# Designing a minibinder for a zinc finger CGNR domain-containing protein

The target was a zinc finger CGNR domain-containing protein from Actinomycetes, or possibly one domain of it.

Target sequence: MIDEEELLLGVLNTAPLNGGHPEEHLTGERGADLARTLGGTGSPEELEQLRRVRDALQSLIRGRTETLGALQQVMDEVHMVGTVTPGGLSWSLAAPDDVRLAAQVIQAWSAVSQRLPGRLRACANEECNLYLIDHTRPGTAKWCSMATCGNRMKARAHAARRRSRSR

Starting binder sequence: MNERRRELYNKAREIVKEYLPSDIDPEVLERVVRQAHIFVLAQGVEEFRRHAKAGGREALEPWMEQ

Here is the predicted structure of the unmutated complex.
Amino acid sequence: MIDEEELLLGVLNTAPLNGGHPEEHLTGERGADLARTLGGTGSPEELEQLRRVRDALQSLIRGRTETLGALQQVMDEVHMVGTVTPGGLSWSLAAPDDVRLAAQVIQAWSAVSQRLPGRLRACANEECNLYLIDHTRPGTAKWCSMATCGNRMKARAHAARRRSRSR
Amino acid sequence: MNERRRELYNKAREIVKEYLPSDIDPEVLERVVRQAHIFVLAQGVEEFRRHAKAGGREALEPWMEQ
Repeated sequence: MIDEEELLLGVLNTAPLNGGHPEEHLTGERGADLARTLGGTGSPEELEQLRRVRDALQSLIRGRTETLGALQQVMDEVHMVGTVTPGGLSWSLAAPDDVRLAAQVIQAWSAVSQRLPGRLRACANEECNLYLIDHTRPGTAKWCSMATCGNRMKARAHAARRRSRSR
Repeated sequence: MNERRRELYNKAREIVKEYLPSDIDPEVLERVVRQAHIFVLAQGVEEFRRHAKAGGREALEPWMEQ
């Protein structure tokens, strides 16, 4: 079973900025491979649903609510099915094969938001389209990862200094 | 965890261990590896390898508290 936070961030972070423009990772064979890694089918229809959910959730996380309808459309194809066992009642999500992963991302977003209120955020770096879930005790983490954004800025500065030296 | 996810997790773990002490607290190691795995899922193994090489242990230390 995939971790809810890994599923959520694994999908949210598939459109990083490159030179100020989103680089789409949920397309072609790369996208299919990533979707299958997350437990999906990898079909073009699934990738389209994942892109729609990602974009809608990114907007919601940034404070825009006009995209709720896109999430609702996915969930309209979904049912919860109860299974009774000697150990109790368990619930599972039932959906068409090419919708199921997108619906699971929505479910993960809801569960993470309830369990960790206020901790799911867009990276504070304006040149970044990555997202984080803040597990720090103070609850004040601002960047997708200090290691990701901070070290990218340090690595770019280091590379620029080397190019200047070699002139 | 399916086979591809396990493979990516193991690659992330191996890279992390190159830059952290071999006697590190296992719970701290797992926190760092979890963040590295998320990095790898989103951005790829080679990007994480470059990231870890550029920053060494310092690049990974912020994750010890995550």

Every structure and binding effect described here was computed, and none was measured experimentally.

Candidate 1. Q66D was expected to hurt binding relative to the starting design, which served as the first parent (the best design so far). Q66, at the binder's C-terminal tip, had only grazed target residues I133 through T136. With aspartate there, the complex could not be modelled reliably. A negative charge near target D134 may have been unfavorable, and the parent was kept.

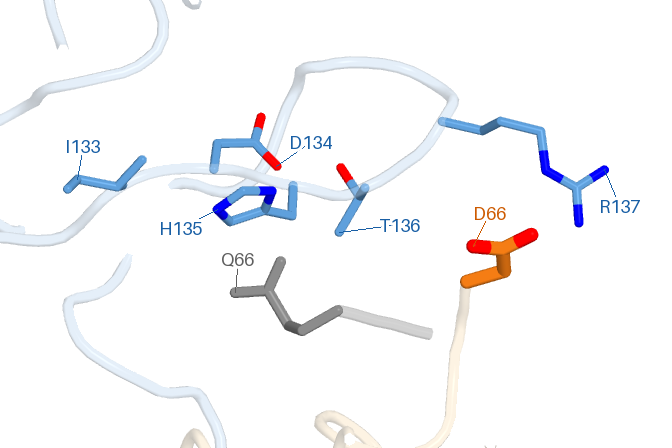
Q66D overlaid on the parent's pose near target I133 through R137, with the old side chain gray, the new one orange and target residues blue. Throughout, dashed lines are the polar contacts of just the one model drawn; the description keeps to bonds found in a majority of the models.

Candidate 2. F39N gave a predicted loss and was dropped. F39, in binder helix 2, had made no consistent contact with the target, yet the asparagine variant had no dependable binding pose. The contacts did not explain this, though the aromatic ring may have supported the binder's own packing.

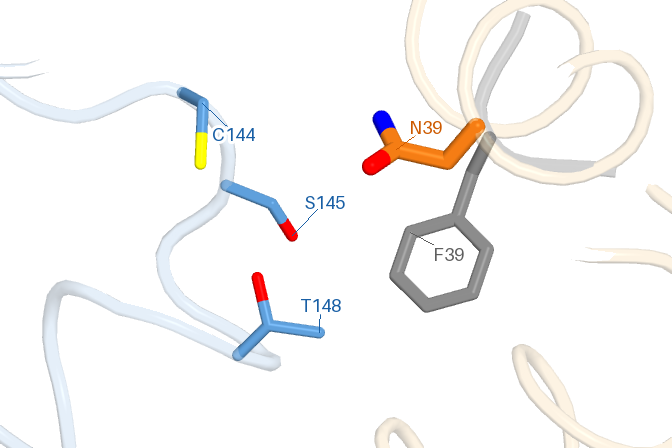
F39N with target C144, S145 and T148.

Candidate 3. With L41E, predicted binding was much weaker, so leucine stayed. This helix 2 residue had lightly touched target E6, L34 and T37, and the variant could not be placed with confidence. Burying a charged group where a hydrocarbon sat is costly, which may have been the problem here, perhaps compounded by the nearby acid E6.

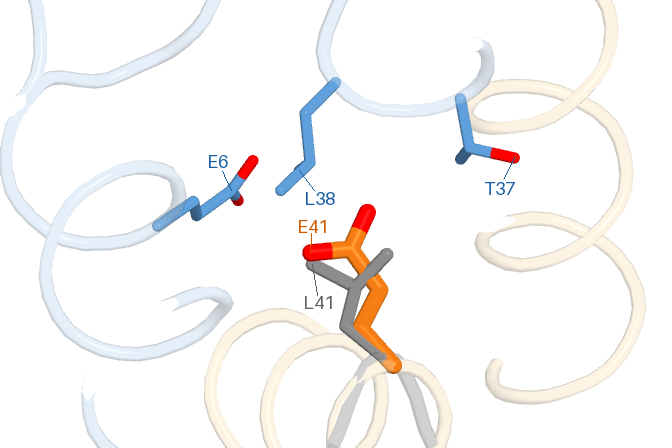
L41E overlaid on the parent's pose beside target E6, T37 and L38.

Candidate 4. R4Y was expected to reduce affinity sharply and was discarded. R4, in binder helix 1, had rested against target T37, whereas tyrosine left the binding pose uncertain. A rigid ring may have fitted poorly where a long, flexible chain had lain, and removing a positive charge may also have mattered beside this acidic part of the target.

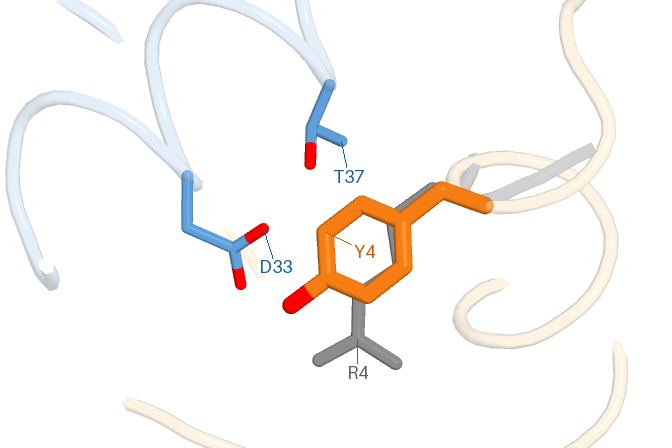
R4Y overlaid on the parent's pose near target D33 and T37.

Candidate 5. L41H brought a large predicted loss, leaving the parent unchanged. Leucine's glancing contacts with target E6, L34 and T37 gave way to a complex with no reliable arrangement. Histidine is mostly neutral, so charge alone was unlikely to explain the sensitivity of this position. The loss of a nonpolar side chain fitted both results.

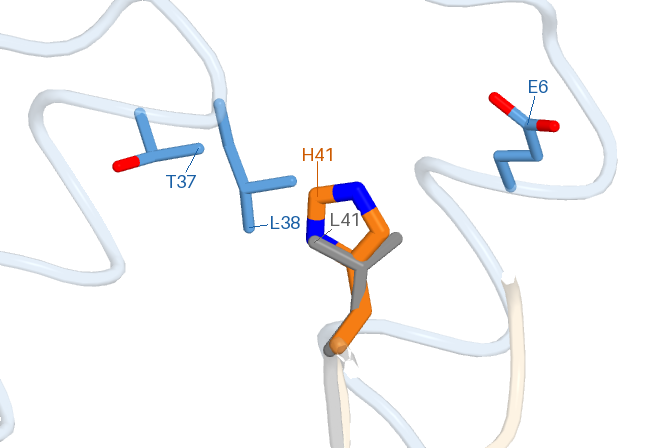
L41H with target E6, T37 and L38.

Candidate 6. Q66M was expected to help, and this candidate became the parent. Methionine kept glutamine's light contacts with target I133 through T136 and also brushed A141. Considered alongside Q66D, this suggested that a long, uncharged, hydrophobic side chain suited this mostly loop surface, although such faint contacts offered only a partial explanation.

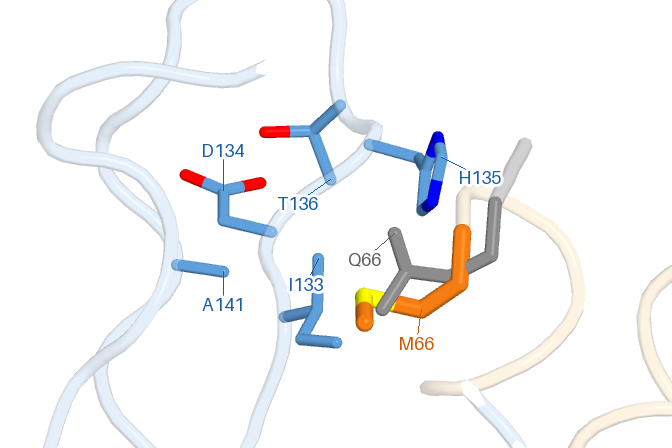
Q66M with target I133, D134, H135, T136 and A141.

Candidate 7. For L41Q, predicted binding was far weaker, and the mutation was rejected. In the current parent, L41 had skimmed target E6, G10, L34, T37 and L38, but glutamine yielded no trustworthy pose. Acid, imidazole and neutral amide had all fared alike, implying that leucine's hydrophobic character and shape mattered more than its light contacts suggested.

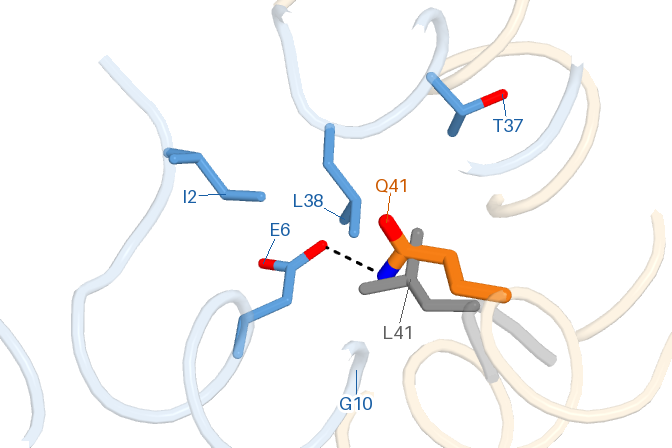
L41Q with target I2, E6, G10, T37 and L38.

Candidate 8. A42F was expected to hurt severely and was not retained. A42, in binder helix 2, had sat against target G10 and N13 while its backbone hydrogen-bonded to H25. The phenylalanine variant could not be positioned reliably. A glycine in a target helix lets a partner approach closely, so there was probably room for a methyl group but not a ring.

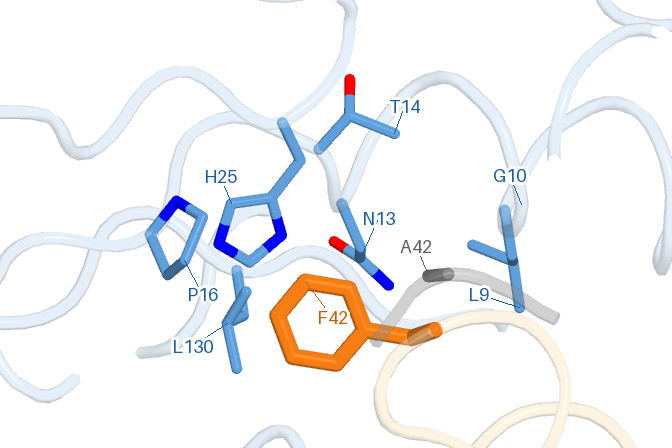
A42F with target residues including G10, N13 and H25.

Candidate 9. Q43K produced a large predicted loss, and the parent stood. Q43, also in helix 2, had leaned on target H25, with a hydrogen bond from its backbone to target R30. No confident complex emerged with lysine. Placing a positive charge near R30 may have been unfavorable, and lysine also lacks the amide's ability to both donate and accept hydrogen bonds.

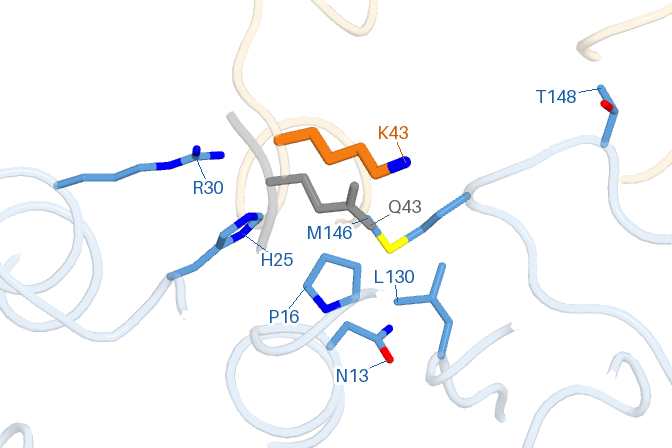
Q43K with target residues including N13, H25 and R30.

Candidate 10. W63L was expected to reduce affinity, so tryptophan was kept. W63, in binder helix 4, had lain against S145 in a target loop, while leucine made no lasting contact with the target. The smaller side chain apparently could not replace the broad, flat indole ring.

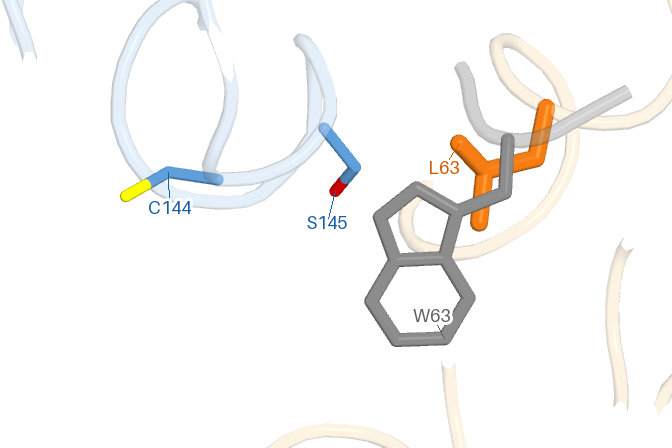
W63L with target C144 and S145.

Candidate 11. H37Y gave a predicted gain and joined Q66M in the parent. In binder helix 2, histidine had hydrogen-bonded to target E6, whereas tyrosine packed against that residue. Binder L41 also settled against target L38. The larger ring may have covered more of the glutamate's side chain and improved the fit around it, outweighing the lost hydrogen bond.

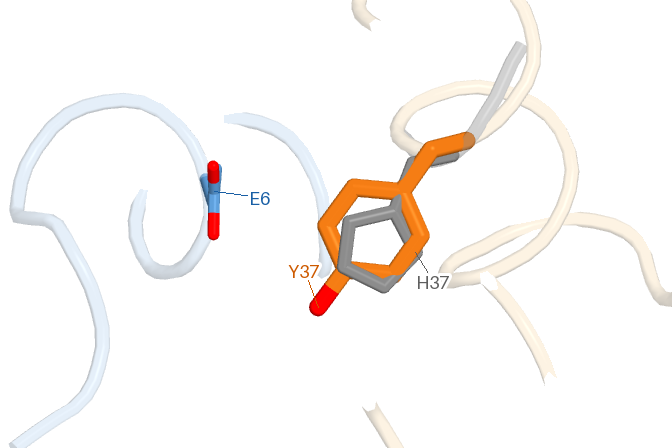
H37Y with target E6.

Candidate 12. With P62E, predicted binding was essentially unchanged, and the mutation was not adopted. P62, in binder helix 4, had made a nonpolar contact with target M146. Glutamate instead formed a salt bridge with target K154. The two interactions may have been worth about the same, since exposed salt bridges compete with water and often add little.

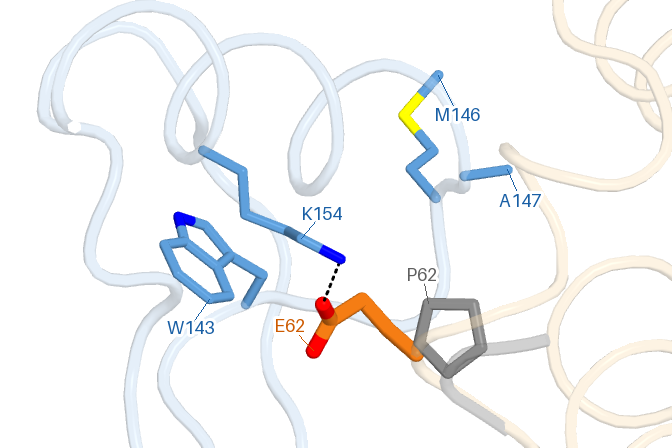
P62E with target W143, M146, A147 and K154.

Candidate 13. R34E was expected to hurt and was set aside. From binder helix 2, R34 had formed salt bridges with target D3 and E5, but glutamate held no stable contact. Reversing the charge presumably turned attraction into repulsion at the target's acidic N terminus. A new salt bridge between binder R5 and target E6 did not make up the difference.

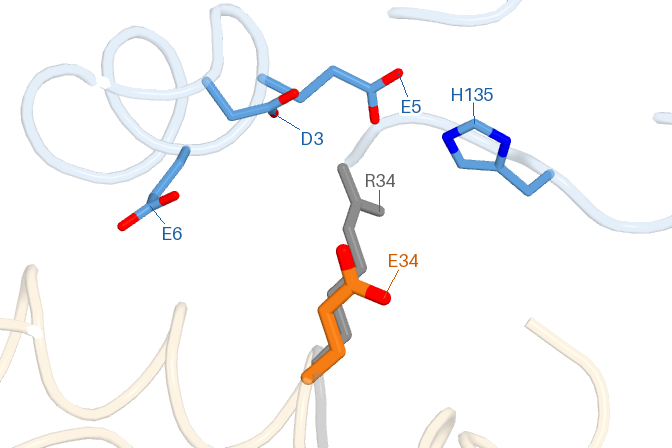
R34E with target D3, E5, E6 and H135.

Candidate 14. E65D had no clear effect on predicted binding, so the parent remained. Both acids, near the end of binder helix 4, only grazed target H135 and T136. Shortening the side chain while keeping its charge evidently changed little at this peripheral position.

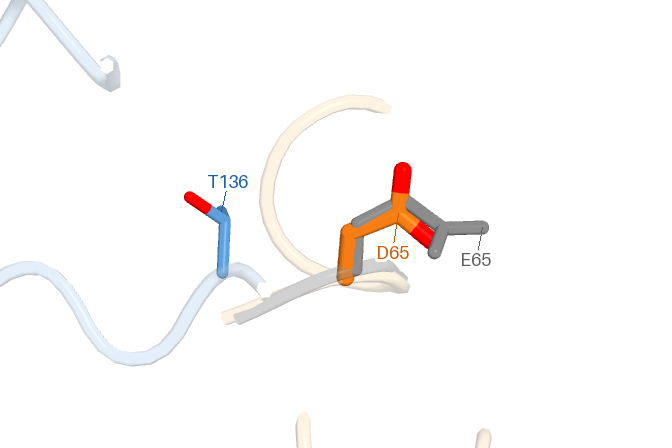
E65D with target T136.

Candidate 15. I38L led to a predicted loss and was not carried forward. Isoleucine, in binder helix 2, had contacted both target E6 and L9, while leucine kept only E6. Binder R5 gained a salt bridge and Y37 a hydrogen bond, both to E6, but R5 lost its hydrogen bond to the target T37 backbone. Because the two side chains are isomers, shape was the likely cause, with isoleucine's branching better suited to meeting L9.

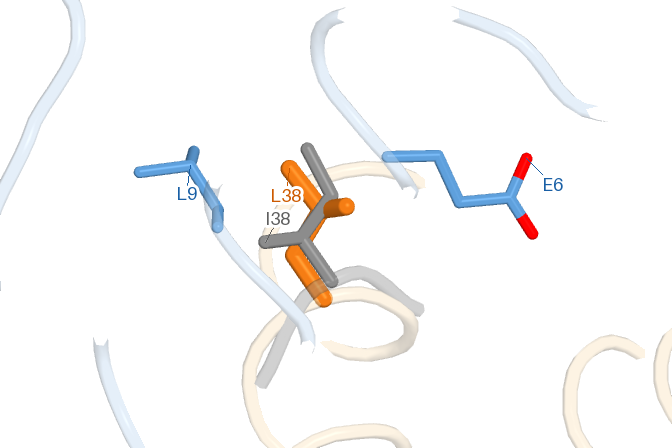
I38L with target E6 and L9.

Candidate 16. Predicted binding was weaker with W63I, and tryptophan again stayed. In this parent W63 had rested on target M146, and isoleucine touched both S145 and M146. Binder F39 gained contact with M146 as P62 lost it, while R5 formed a salt bridge and Y37 a hydrogen bond with target E6. These contacts did not readily explain the loss, but the leucine and isoleucine results together pointed to a preference for the large aromatic ring.

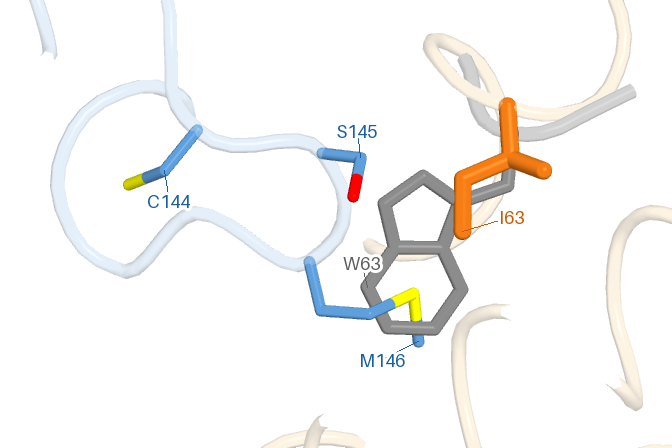
W63I with target C144, S145 and M146.

Candidate 17. R5K was expected to leave affinity about the same, and arginine was retained. R5, in binder helix 1, had packed against target I2 and T37 and hydrogen-bonded to the T37 backbone. Lysine instead lay against E6, T37 and L38 and formed a salt bridge with E6. Binder Y37 gained a hydrogen bond to E6, while L41 lost its packing against target L38. The gains and losses appeared to balance.

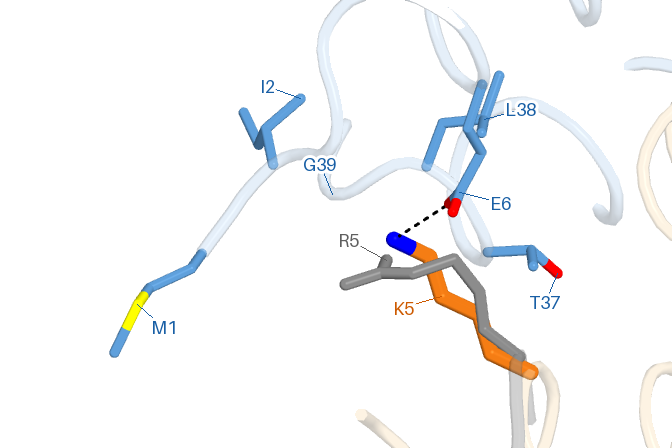
R5K with target residues including I2, E6, T37 and L38.

Candidate 18. H51R was expected to enhance affinity, and it was taken into the parent. In binder helix 3, histidine had contacted target T148, whereas arginine lay against M146. No salt bridge was seen for the new residue, so the benefit may have come from its long chain reaching the methionine and packing along it.

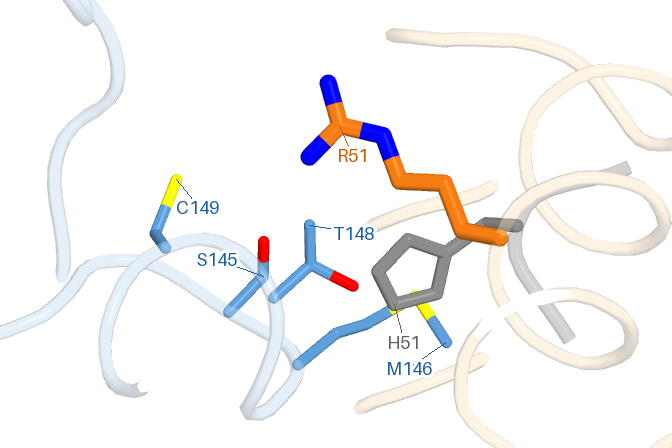
H51R with target S145, M146, T148 and C149.

The best design overall was candidate 18, which carried Q66M, H37Y and H51R. Its predicted binding was much stronger than that of the starting design, and its interface was modelled with confidence.

Final binder sequence: MNERRRELYNKAREIVKEYLPSDIDPEVLERVVRQAYIFVLAQGVEEFRRRAKAGGREALEPWMEM

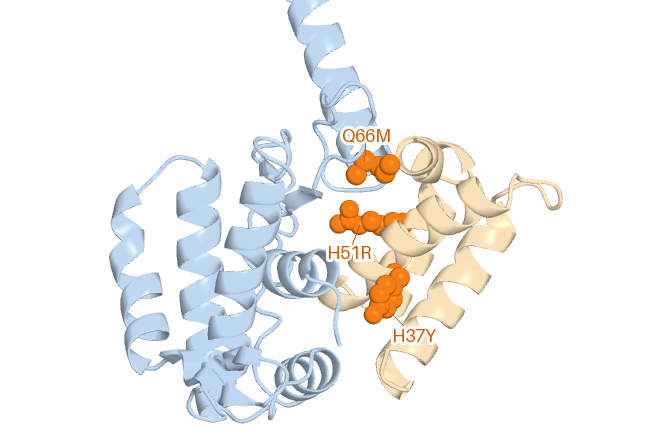
The final complex, with the target pale blue, the binder pale orange and the side chains that differ from the start shown as orange spheres.

Around the target's acidic N terminus and nearby T37, the predictions favored positive, long side chains. Binder R34 paired with target D3 and E5, R5 paired with E6, and R4 lay against T37. Lysine served about as well at position 5, but an acid at 34 or tyrosine at 4 was disfavored.

Binder helix 2 carried the core of the modelled interface, where shape appeared critical. The predictions favored tyrosine at 37, which in the final model both packed against and hydrogen-bonded to target E6, along with isoleucine at 38 against L9 and hydrophobic leucine at 41 against E6 and L38. They also favored small alanine at 42 against G10 and N13, and neutral glutamine at 43, which hydrogen-bonded to the N13 backbone. Polar residues at 41, a bulky ring at 42 and lysine at 43 brought large predicted losses.

Around target S145 and M146, the predictions favored large side chains with ample packing surface: binder F39, R51 and W63, accompanied by the untested F48. Smaller replacements at 39 and 63 were disfavored. Positions 62 and 65 each tolerated the one mutation tried. At the binder's tip, beside target D134 and T136, the predictions favored hydrophobic methionine at 66 and argued against a short acid.